Tuning an antibody against a MerR family regulator

The target is a MerR family transcriptional regulator from Bacteroidota, or possibly one domain of it: MTNNEYITLASLCDHYQIEMTFIEDLKNNDLLEITYLENAPCIHQEALRHLEKMFRLHQDLQINVAGIDAVFHLLNQVEDLQHQIQNLQHRLQIYE

The starting binder is an antibody Fv: VH: QVQLVQSGAEVKKPGSSVKVSCKASGYTFFSSLINWVRQAPGQGLEYLGIIEFYQGTPNYNEKFKGRVTITADKSTSTAYMELSSLRSEDTAVYYCARTRRFGRYIYIHGGVWGQGTMVTVSS VL: DVVMTQSPLSLPVTLGQPASISCRSSQSLLDDDGKDNYYWFQQRPGQSPRRLIYQVSIHFSGVPDRFSGSGSGTDFTLKISRVEAEDVGVYYCMQFDDTPFTFGQGTKLEIK

The predicted pose of the binder on its target:
Amino acid sequence: MTNNEYITLASLCDHYQIEMTFIEDLKNNDLLEITYLENAPCIHQEALRHLEKMFRLHQDLQINVAGIDAVFHLLNQVEDLQHQIQNLQHRLQIYE
Amino acid sequence: QVQLVQSGAEVKKPGSSVKVSCKASGYTFFSSLINWVRQAPGQGLEYLGIIEFYQGTPNYNEKFKGRVTITADKSTSTAYMELSSLRSEDTAVYYCARTRRFGRYIYIHGGVWGQGTMVTVSS
Amino acid sequence: DVVMTQSPLSLPVTLGQPASISCRSSQSLLDDDGKDNYYWFQQRPGQSPRRLIYQVSIHFSGVPDRFSGSGSGTDFTLKISRVEAEDVGVYYCMQFDDTPFTFGQGTKLEIK
Repeated sequence: MTNNEYITLASLCDHYQIEMTFIEDLKNNDLLEITYLENAPCIHQEALRHLEKMFRLHQDLQINVAGIDAVFHLLNQVEDLQHQIQNLQHRLQIYE
Repeated sequence: QVQLVQSGAEVKKPGSSVKVSCKASGYTFFSSLINWVRQAPGQGLEYLGIIEFYQGTPNYNEKFKGRVTITADKSTSTAYMELSSLRSEDTAVYYCARTRRFGRYIYIHGGVWGQGTMVTVSS
Repeated sequence: DVVMTQSPLSLPVTLGQPASISCRSSQSLLDDDGKDNYYWFQQRPGQSPRRLIYQVSIHFSGVPDRFSGSGSGTDFTLKISRVEAEDVGVYYCMQFDDTPFTFGQGTKLEIK
């Protein structure tokens, strides 16, 4: 029985039909954090969206693990810039 | 499979500098940050600073700012920590450790550590 | 800087007995998602530190069930229900809520 914040790898792989070799590749490249709850390997629920995206890049676009790493780096930069824009827009609204 | 392999032990005289390398084996540094931490003999762990590999911008513990320089070489997947104006108090094992970033506020720290580099400062 | 204060600094324990290590931070480590931004680390003699536990029961690879955590905000506890010989080493709490990241002074666990 998993904590409501954690999903077992077994349930995850069954739901998404992901090969364990892909999970192992992500883990070995530190792109996925595997933790243990009651000795069952799990991932945190918040990581699920990232894993889904990584799986789609791998399965649908044939992007290897190194490419996935680069994509996530770029996505992080986009997110940072979007937040900077929002902050500047809020500051401008204060002066209006 | 991911490993951080550090350069070998060094013996230095006071007033000199030391540069420790930390090479990532079998992966890229795109979304990686490298932390530097030291441990004096019989003492606890002390944080020196961090560098975002791709951006190349370091952030330092203010205690060491001015003496520590952290850099990264993307072409060799290697991070460096240089400590200048060495004193006997700087005798320590120096570790690198990896942080991964997955989102604006999602960081995973300390999953991979280097083996440590002993730096001995003696006259 | 966030100060992490550990107690005790030296912990001699008889094999099979429980052990408890406390850590107090100078400010709350609780983030907006309700997570405390700290880890417990173990450093066995001659080895690099390794992560043990996040929060109460989230174990990293190779960590036995006899290790558990408790606490939130500023006060945290690491417990070992029955100490084994392999548990010898130094234990650190480390906060990653604010830079620079800071460690407790360490607790040296020894078998007496």

The site spans two kinds of surface. The heavy chain meets target helices bearing Asp69, His73 and Asp80, plus a loop at Asp30 and Leu31. The light chain lies along the target strand containing Thr35 and Tyr36, with salt bridges to Glu33 and Glu46.

Binder residues carry H: for heavy or L: for light, target residues have no prefix, and numbering is sequential along each chain. Every structure and binding effect here is computed, not measured. Each variant is built on the running best, initially the starting binder, and compared with it.

Q: What does H:Ser31Asp/H:Tyr54Phe/H:Arg100Asn do to the interaction with the target?

A: It loosens the predicted interaction and is dropped. Originally, H:Ser31 hydrogen-bonds to Asp69, H:Tyr54 rests against His73, and H:Arg100 contacts Asp30 and Leu31. The variant cannot be placed reliably, so its contacts are unknown. Adding negative charge and removing positive charge beside target aspartates is a plausible cause.

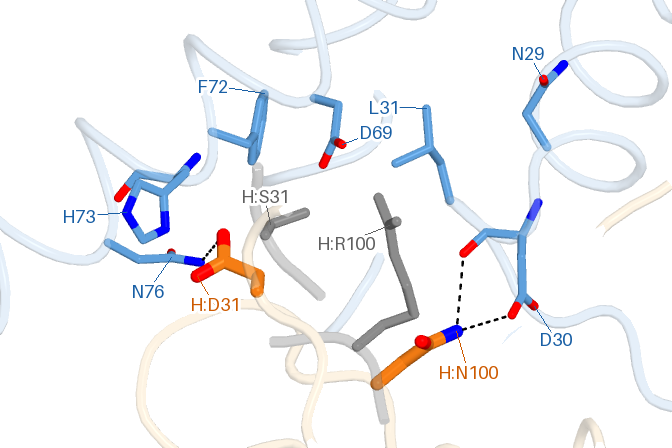
H:Arg100Asn and H:Ser31Asp, with old side chains in gray, new ones in orange, and target residues including Asp30, Leu31 and Asp69 in blue. Each close-up shows one of several predicted models, with close polar atoms joined by dashes; the discussion ignores those that don't recur across predictions.

Q: Does H:Tyr54Phe/L:Ile58Asn/L:Phe60Asp disrupt association with the target?

A: Yes, modelled association suffers, and the starting binder stays. In CDR-L2, L:Ile58 originally touches Tyr6 and Thr35, and L:Phe60 covers Glu33 and Thr35. No dependable structure emerges for the variant. An aspartate near Glu33 might be repelled, but that cannot be separated from the other swaps.

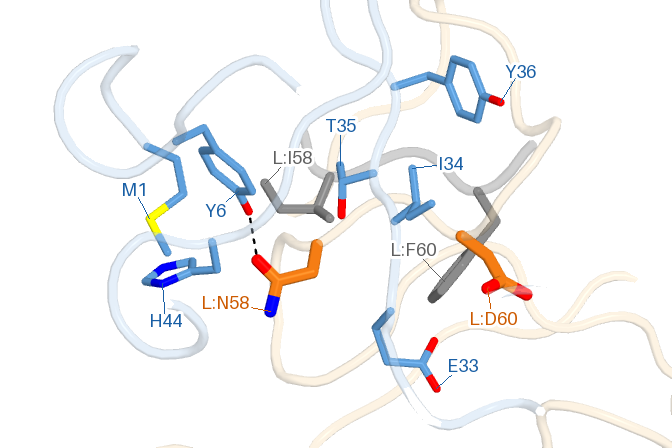
L:Ile58Asn and L:Phe60Asp with target Tyr6, Glu33, Thr35 and Tyr36.

Q: Briefly: H:Ile106Tyr and binding?

A: Predicted binding improves, making this the running best. The CDR-H3 isoleucine only grazes His50, whereas tyrosine lies against both Ala47 and His50. The larger ring probably reaches a helical surface that isoleucine leaves uncovered.

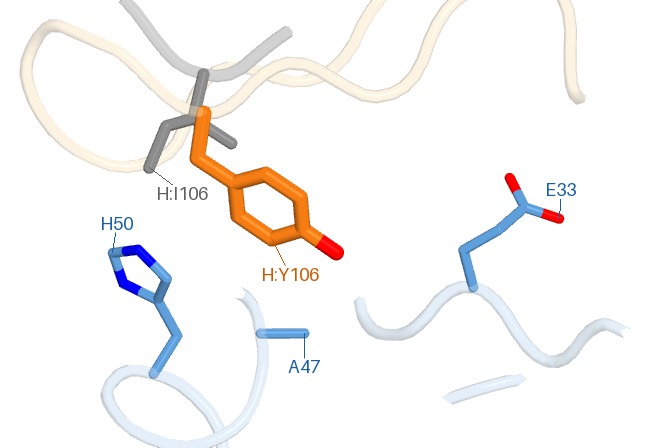
H:Ile106Tyr with target Glu33, Ala47 and His50.

Q: Should I prioritize H:Thr28Asn/H:Arg104His/H:Val112His when choosing binders to make?

A: No, expected binding falls, so it is set aside. H:Thr28 sits against Asn29, while its replacement merely brushes Ala66 and Asp69. H:His104 loses arginine's hydrogen bond to His83 but bonds to Asp80 and, through its backbone, Glu79. H:His112 bonds to Asp30, which valine hardly reaches. Given these gains, the contacts do not readily explain the decline.

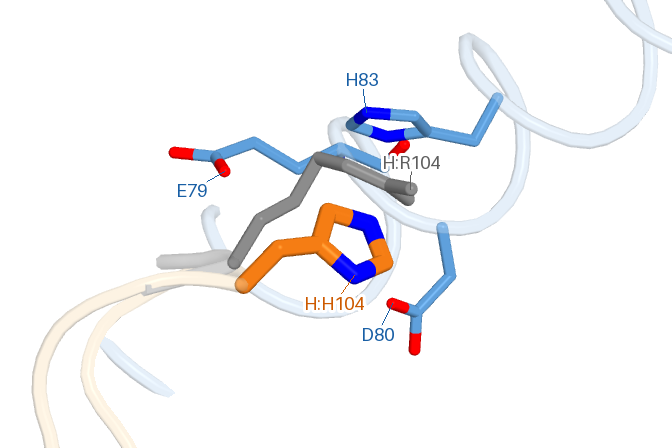
H:Arg104His with target Glu79, Asp80 and His83.

Q: What does H:Phe102Ile/H:Gly103Ser/L:Asp36Gly/L:Ser61Asp do to the interaction?

A: It tightens the computed interaction, and all four swaps carry forward. H:Ile102 keeps phenylalanine's contacts with Leu31, His50 and Phe72. A backbone hydrogen bond to Asn76 now comes from H:Ile102 instead of its neighbors, and H:Ser103 bonds to His50.

Where L:Ser61 only skims the target, aspartate forms a salt bridge with Lys27 and a hydrogen bond with Tyr36. L:Gly36, like the aspartate it replaces, has no lasting contact. The new polar pairings probably help, though no swap can be credited alone.

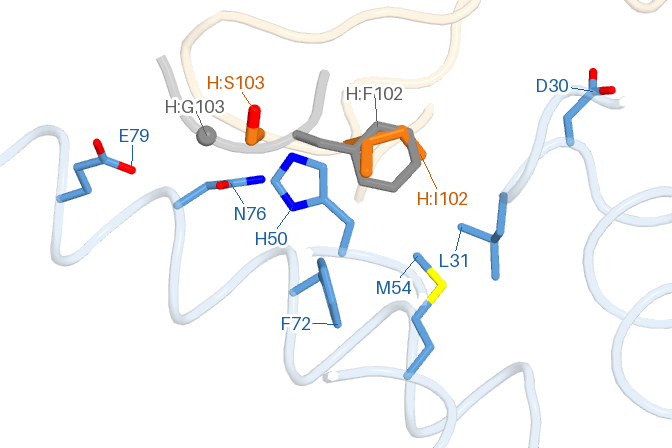
H:Phe102Ile and H:Gly103Ser with target Leu31, His50, Phe72 and Asn76.

Q: Does H:Phe30Leu disrupt association?

A: No, predicted association is about the same, and phenylalanine stays. Leucine preserves this CDR-H1 position's backbone bond to Asp69 and its packing against Ala70 and His73, suggesting that an aromatic ring is unnecessary here.

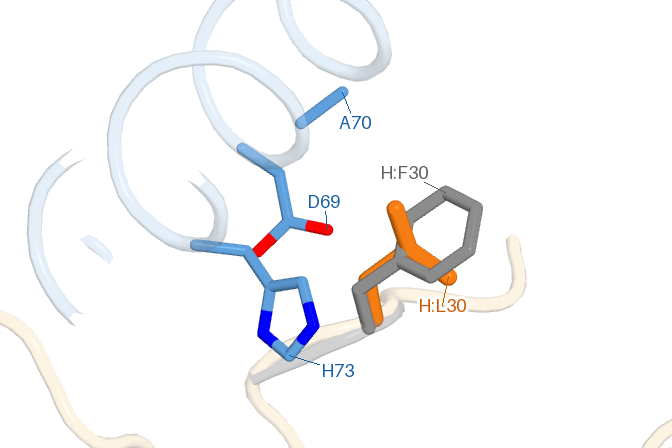
H:Phe30Leu with target Asp69, Ala70 and His73.

Q: In short: H:Arg100Lys/H:Arg101Tyr/L:Asp61Val and binding?

A: Modelled binding is impaired, so the running best stands. H:Lys100 keeps the salt bridge that arginine now makes with Asp69, but loses Leu31 and a bond to the Asn29 backbone. H:Tyr101 still touches Asn76 but cannot form the Asp80 salt bridge. L:Val61 stays against Tyr36, without the hydrogen bond or the Lys27 bridge. Losing these polar links together is a likely cost.

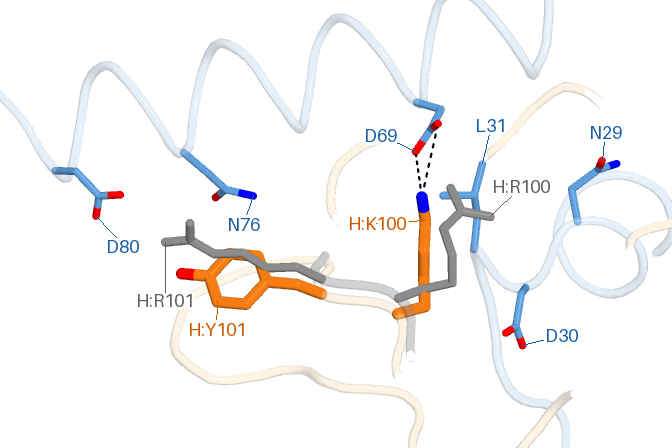
H:Arg100Lys and H:Arg101Tyr with target Asn29, Asp30, Asp69, Asn76 and Asp80.

Q: Should I prioritize L:Tyr39Met?

A: There is no particular reason to, since expected binding is essentially unchanged, and it is not kept. Neither side chain at this CDR-L1 position holds a contact with the target. Elsewhere, the heavy chain gains packing against Asn29 and Asp30 and loses a backbone bond to Asp69.

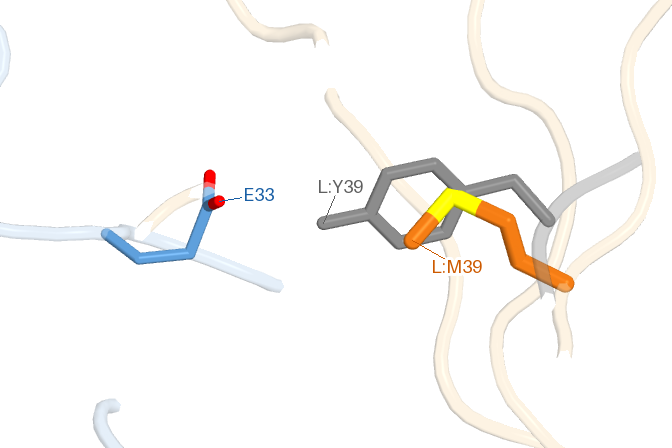
L:Tyr39Met with target Glu33.

Q: What does H:Phe29Leu do to the interaction?

A: Nothing notable: the predicted interaction holds, and the running best is unchanged. Phenylalanine only brushes Asp69, while leucine's backbone hydrogen-bonds to it. Meanwhile H:Tyr27 loses its packing against Ala66, so the effects may cancel.

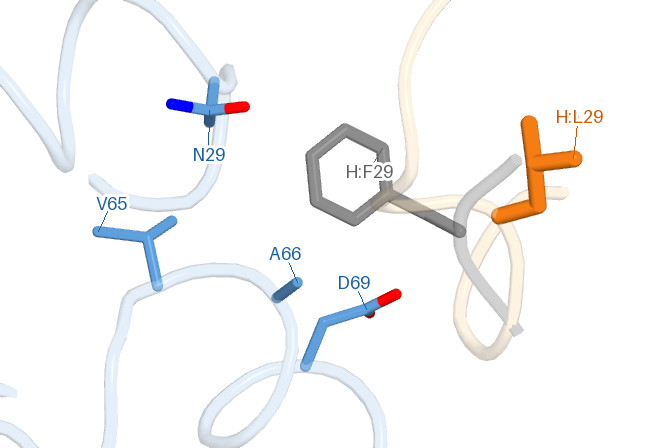
H:Phe29Leu with target Asn29, Val65, Ala66 and Asp69.

Q: Does L:His59Leu disrupt association?

A: Yes, computed association weakens, and histidine stays. Both residues make the same backbone-to-backbone hydrogen bond with Tyr36, and L:Gln55 even gains a bond to Tyr6. The side chain appears to matter in a way these contacts do not reveal.

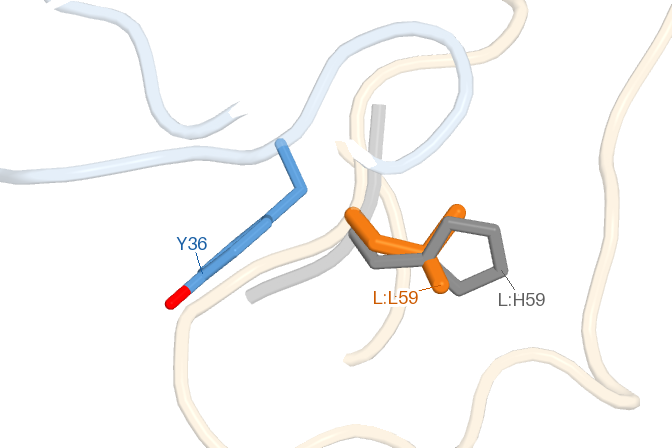
L:His59Leu with target Tyr36.

Q: Briefly: H:Phe30Asn/H:Ile102Leu/H:Arg104Asp and binding?

A: Little effect is predicted, and the swaps are not adopted. H:Asn30 keeps His73 but lets go of Asp69 and Ala70. H:Leu102 has only a backbone bond to His50 in place of isoleucine's packing and Asn76 bond. H:Asp104 gives up arginine's contacts with Glu79, Asp80 and His83, perhaps through repulsion. L:Gln55 gains a bond to Glu5, but that hardly explains why so many losses are tolerated.

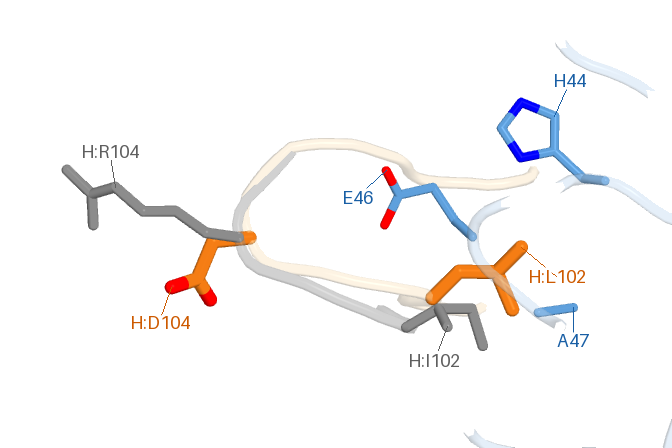
H:Ile102Leu and H:Arg104Asp, with the old binder laid onto the new pose, and target His44, Glu46 and Ala47.

Q: Does H:Arg101Met deserve priority?

A: Not especially, as modelled binding stays level, and arginine remains. Methionine keeps the packing against Asn76 and gives up the Asp80 salt bridge. That bridge seems dispensable on its own, possibly because exposed charges are nearly as well satisfied by water.

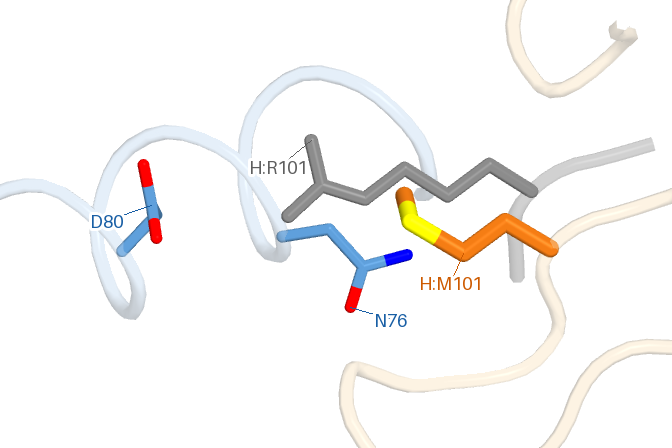
H:Arg101Met with target Asn76 and Asp80.

Q: What does H:Phe29His/H:Ser103Tyr/L:Ser57Trp/L:His59Tyr do to the interaction?

A: It loosens the predicted interaction and is discarded. H:His29 grazes Asp69 much as phenylalanine does. H:Tyr103 trades serine's His50 hydrogen bond for packing against His50, Phe72 and Leu75. L:Trp57 lies against Tyr6 and Leu37, where serine makes little contact, and L:Tyr59 keeps the backbone bond to Tyr36.

Elsewhere, H:Arg104 gains a Glu79 salt bridge, but H:Phe30 and H:Ser31 lose their bonds to Asp69. The added bulk may shift the fit, or replacing L:His59 may again be costly.

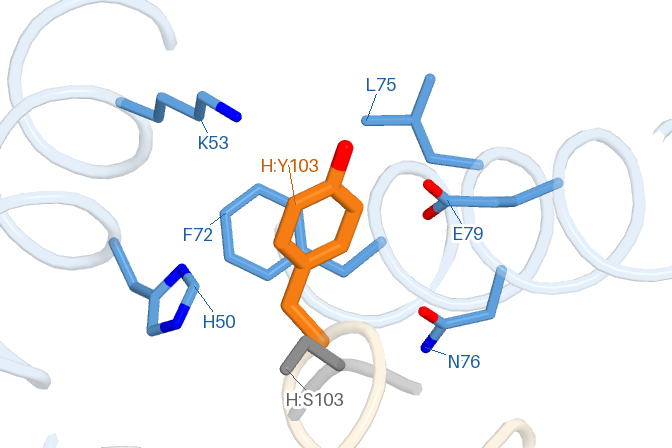
H:Ser103Tyr with target His50, Phe72, Leu75 and Asn76.

Q: Does H:Gln55Lys/H:Tyr105Asp/L:Ile58Asn disrupt association?

A: No, association is predicted to strengthen, and this becomes the running best. H:Gln55 has fleeting contact with His73 and Gln77, as does H:Tyr105 with Glu46 and His83, and neither replacement engages the target steadily. L:Asn58 keeps isoleucine's contact with Tyr6 but loses Thr35 and Leu37. The contacts only thin out, leaving the gain unexplained.

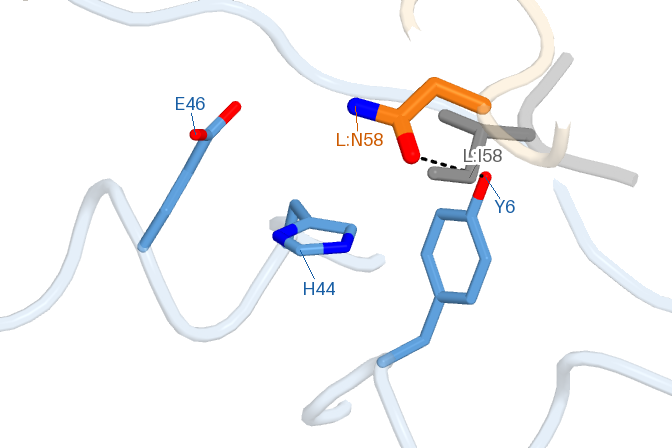
L:Ile58Asn, with the old binder laid onto the new pose, and target Tyr6, His44 and Glu46.

Q: In short: H:Tyr27Ser and binding?

A: Computed binding improves, and serine carries forward. Tyrosine presses against Asn29, which serine scarcely reaches, but nearby H:Ser31 gains a backbone hydrogen bond to Asp69. The smaller residue may let CDR-H1 settle better against the target helix.

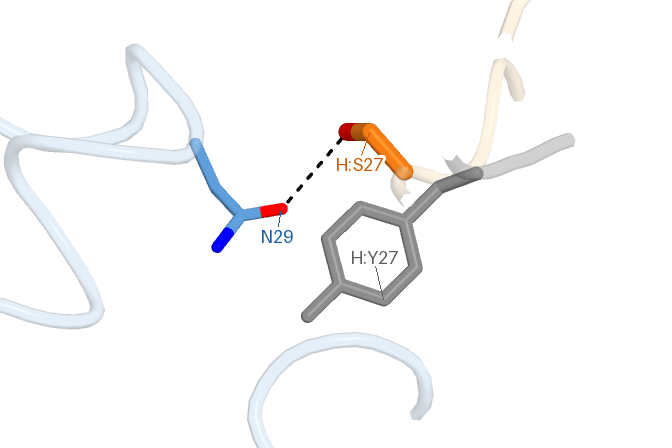
H:Tyr27Ser with target Asn29.

Q: Should I prioritize H:Phe30Leu/H:Arg104Glu/L:His59Arg/L:Asp61Ser?

A: No, expected binding falls, and the running best stands. H:Leu30 still touches Ala70 and His73 but loses its backbone bonds, while H:Thr28 and H:Ser31 also shed bonds to Asp69. H:Glu104 bonds to His83 but forfeits the Asp80 salt bridge and brings negative charge beside Glu79.

L:Arg59 keeps the Tyr36 backbone bond and adds a bond to Asn39, whereas L:Ser61 loses aspartate's hold on Lys27 and Tyr36. The losses presumably outweigh the gains, which include a bridge from H:Lys55 to Asp80.

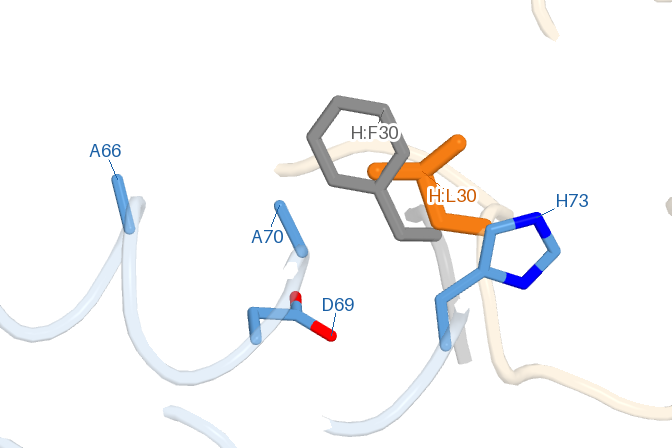
H:Phe30Leu with target Ala66, Asp69, Ala70 and His73.

The overall best carries H:Tyr27Ser/H:Gln55Lys/H:Phe102Ile/H:Gly103Ser/H:Tyr105Asp/H:Ile106Tyr and L:Asp36Gly/L:Ile58Asn/L:Ser61Asp. It is predicted to bind far better than the starting binder, with a confidently modelled interface.

Its sequence is: VH: QVQLVQSGAEVKKPGSSVKVSCKASGSTFFSSLINWVRQAPGQGLEYLGIIEFYKGTPNYNEKFKGRVTITADKSTSTAYMELSSLRSEDTAVYYCARTRRISRDYYIHGGVWGQGTMVTVSS VL: DVVMTQSPLSLPVTLGQPASISCRSSQSLLDDDGKGNYYWFQQRPGQSPRRLIYQVSNHFDGVPDRFSGSGSGTDFTLKISRVEAEDVGVYYCMQFDDTPFTFGQGTKLEIK

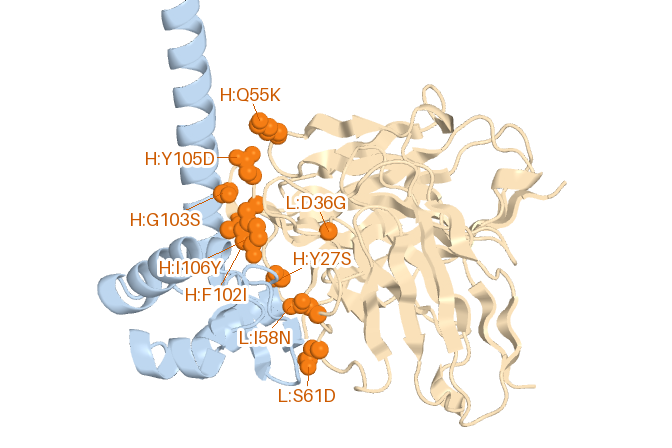
The whole final complex, with the target in pale blue, the binder in pale orange, and side chains that differ from the start as orange spheres.

So what does this target want? In CDR-H3, the predictions favor positive charge toward the target's aspartates alongside hydrophobic packing. H:Arg98 pairs with Asp30 and H:Arg100 with Asp69, while H:Ile102 and H:Ile108 gather around Leu31. The clearest evidence is for an aromatic H:Tyr106 against Ala47 and His50, which helps by itself. So does the small H:Ser27 in CDR-H1, where polar H:Thr28 and H:Ser31 bond to Asp69 and either H:Phe30 or H:Leu30 can cover Ala70 and His73.

On the light chain, the favored design keeps L:His59 paired with the Tyr36 backbone and L:Phe60 over Glu33 and Thr35. Its charges complement the local surface: L:Lys35 meets Glu46, L:Arg51 meets Glu33, and acidic L:Asp61 meets Lys27.

The predictions argue against replacing L:His59. Less firmly, because the evidence comes from combined swaps, they discourage replacing H:Arg100 or L:Asp61 and putting acids in place of H:Ser31 or L:Phe60. They are more forgiving toward Asp80, where either H:Arg101 or H:Arg104 can lose its salt bridge in a variant that stays level. Avoid judging a swap by added contacts alone, since several variants gain them and are still predicted to bind less well.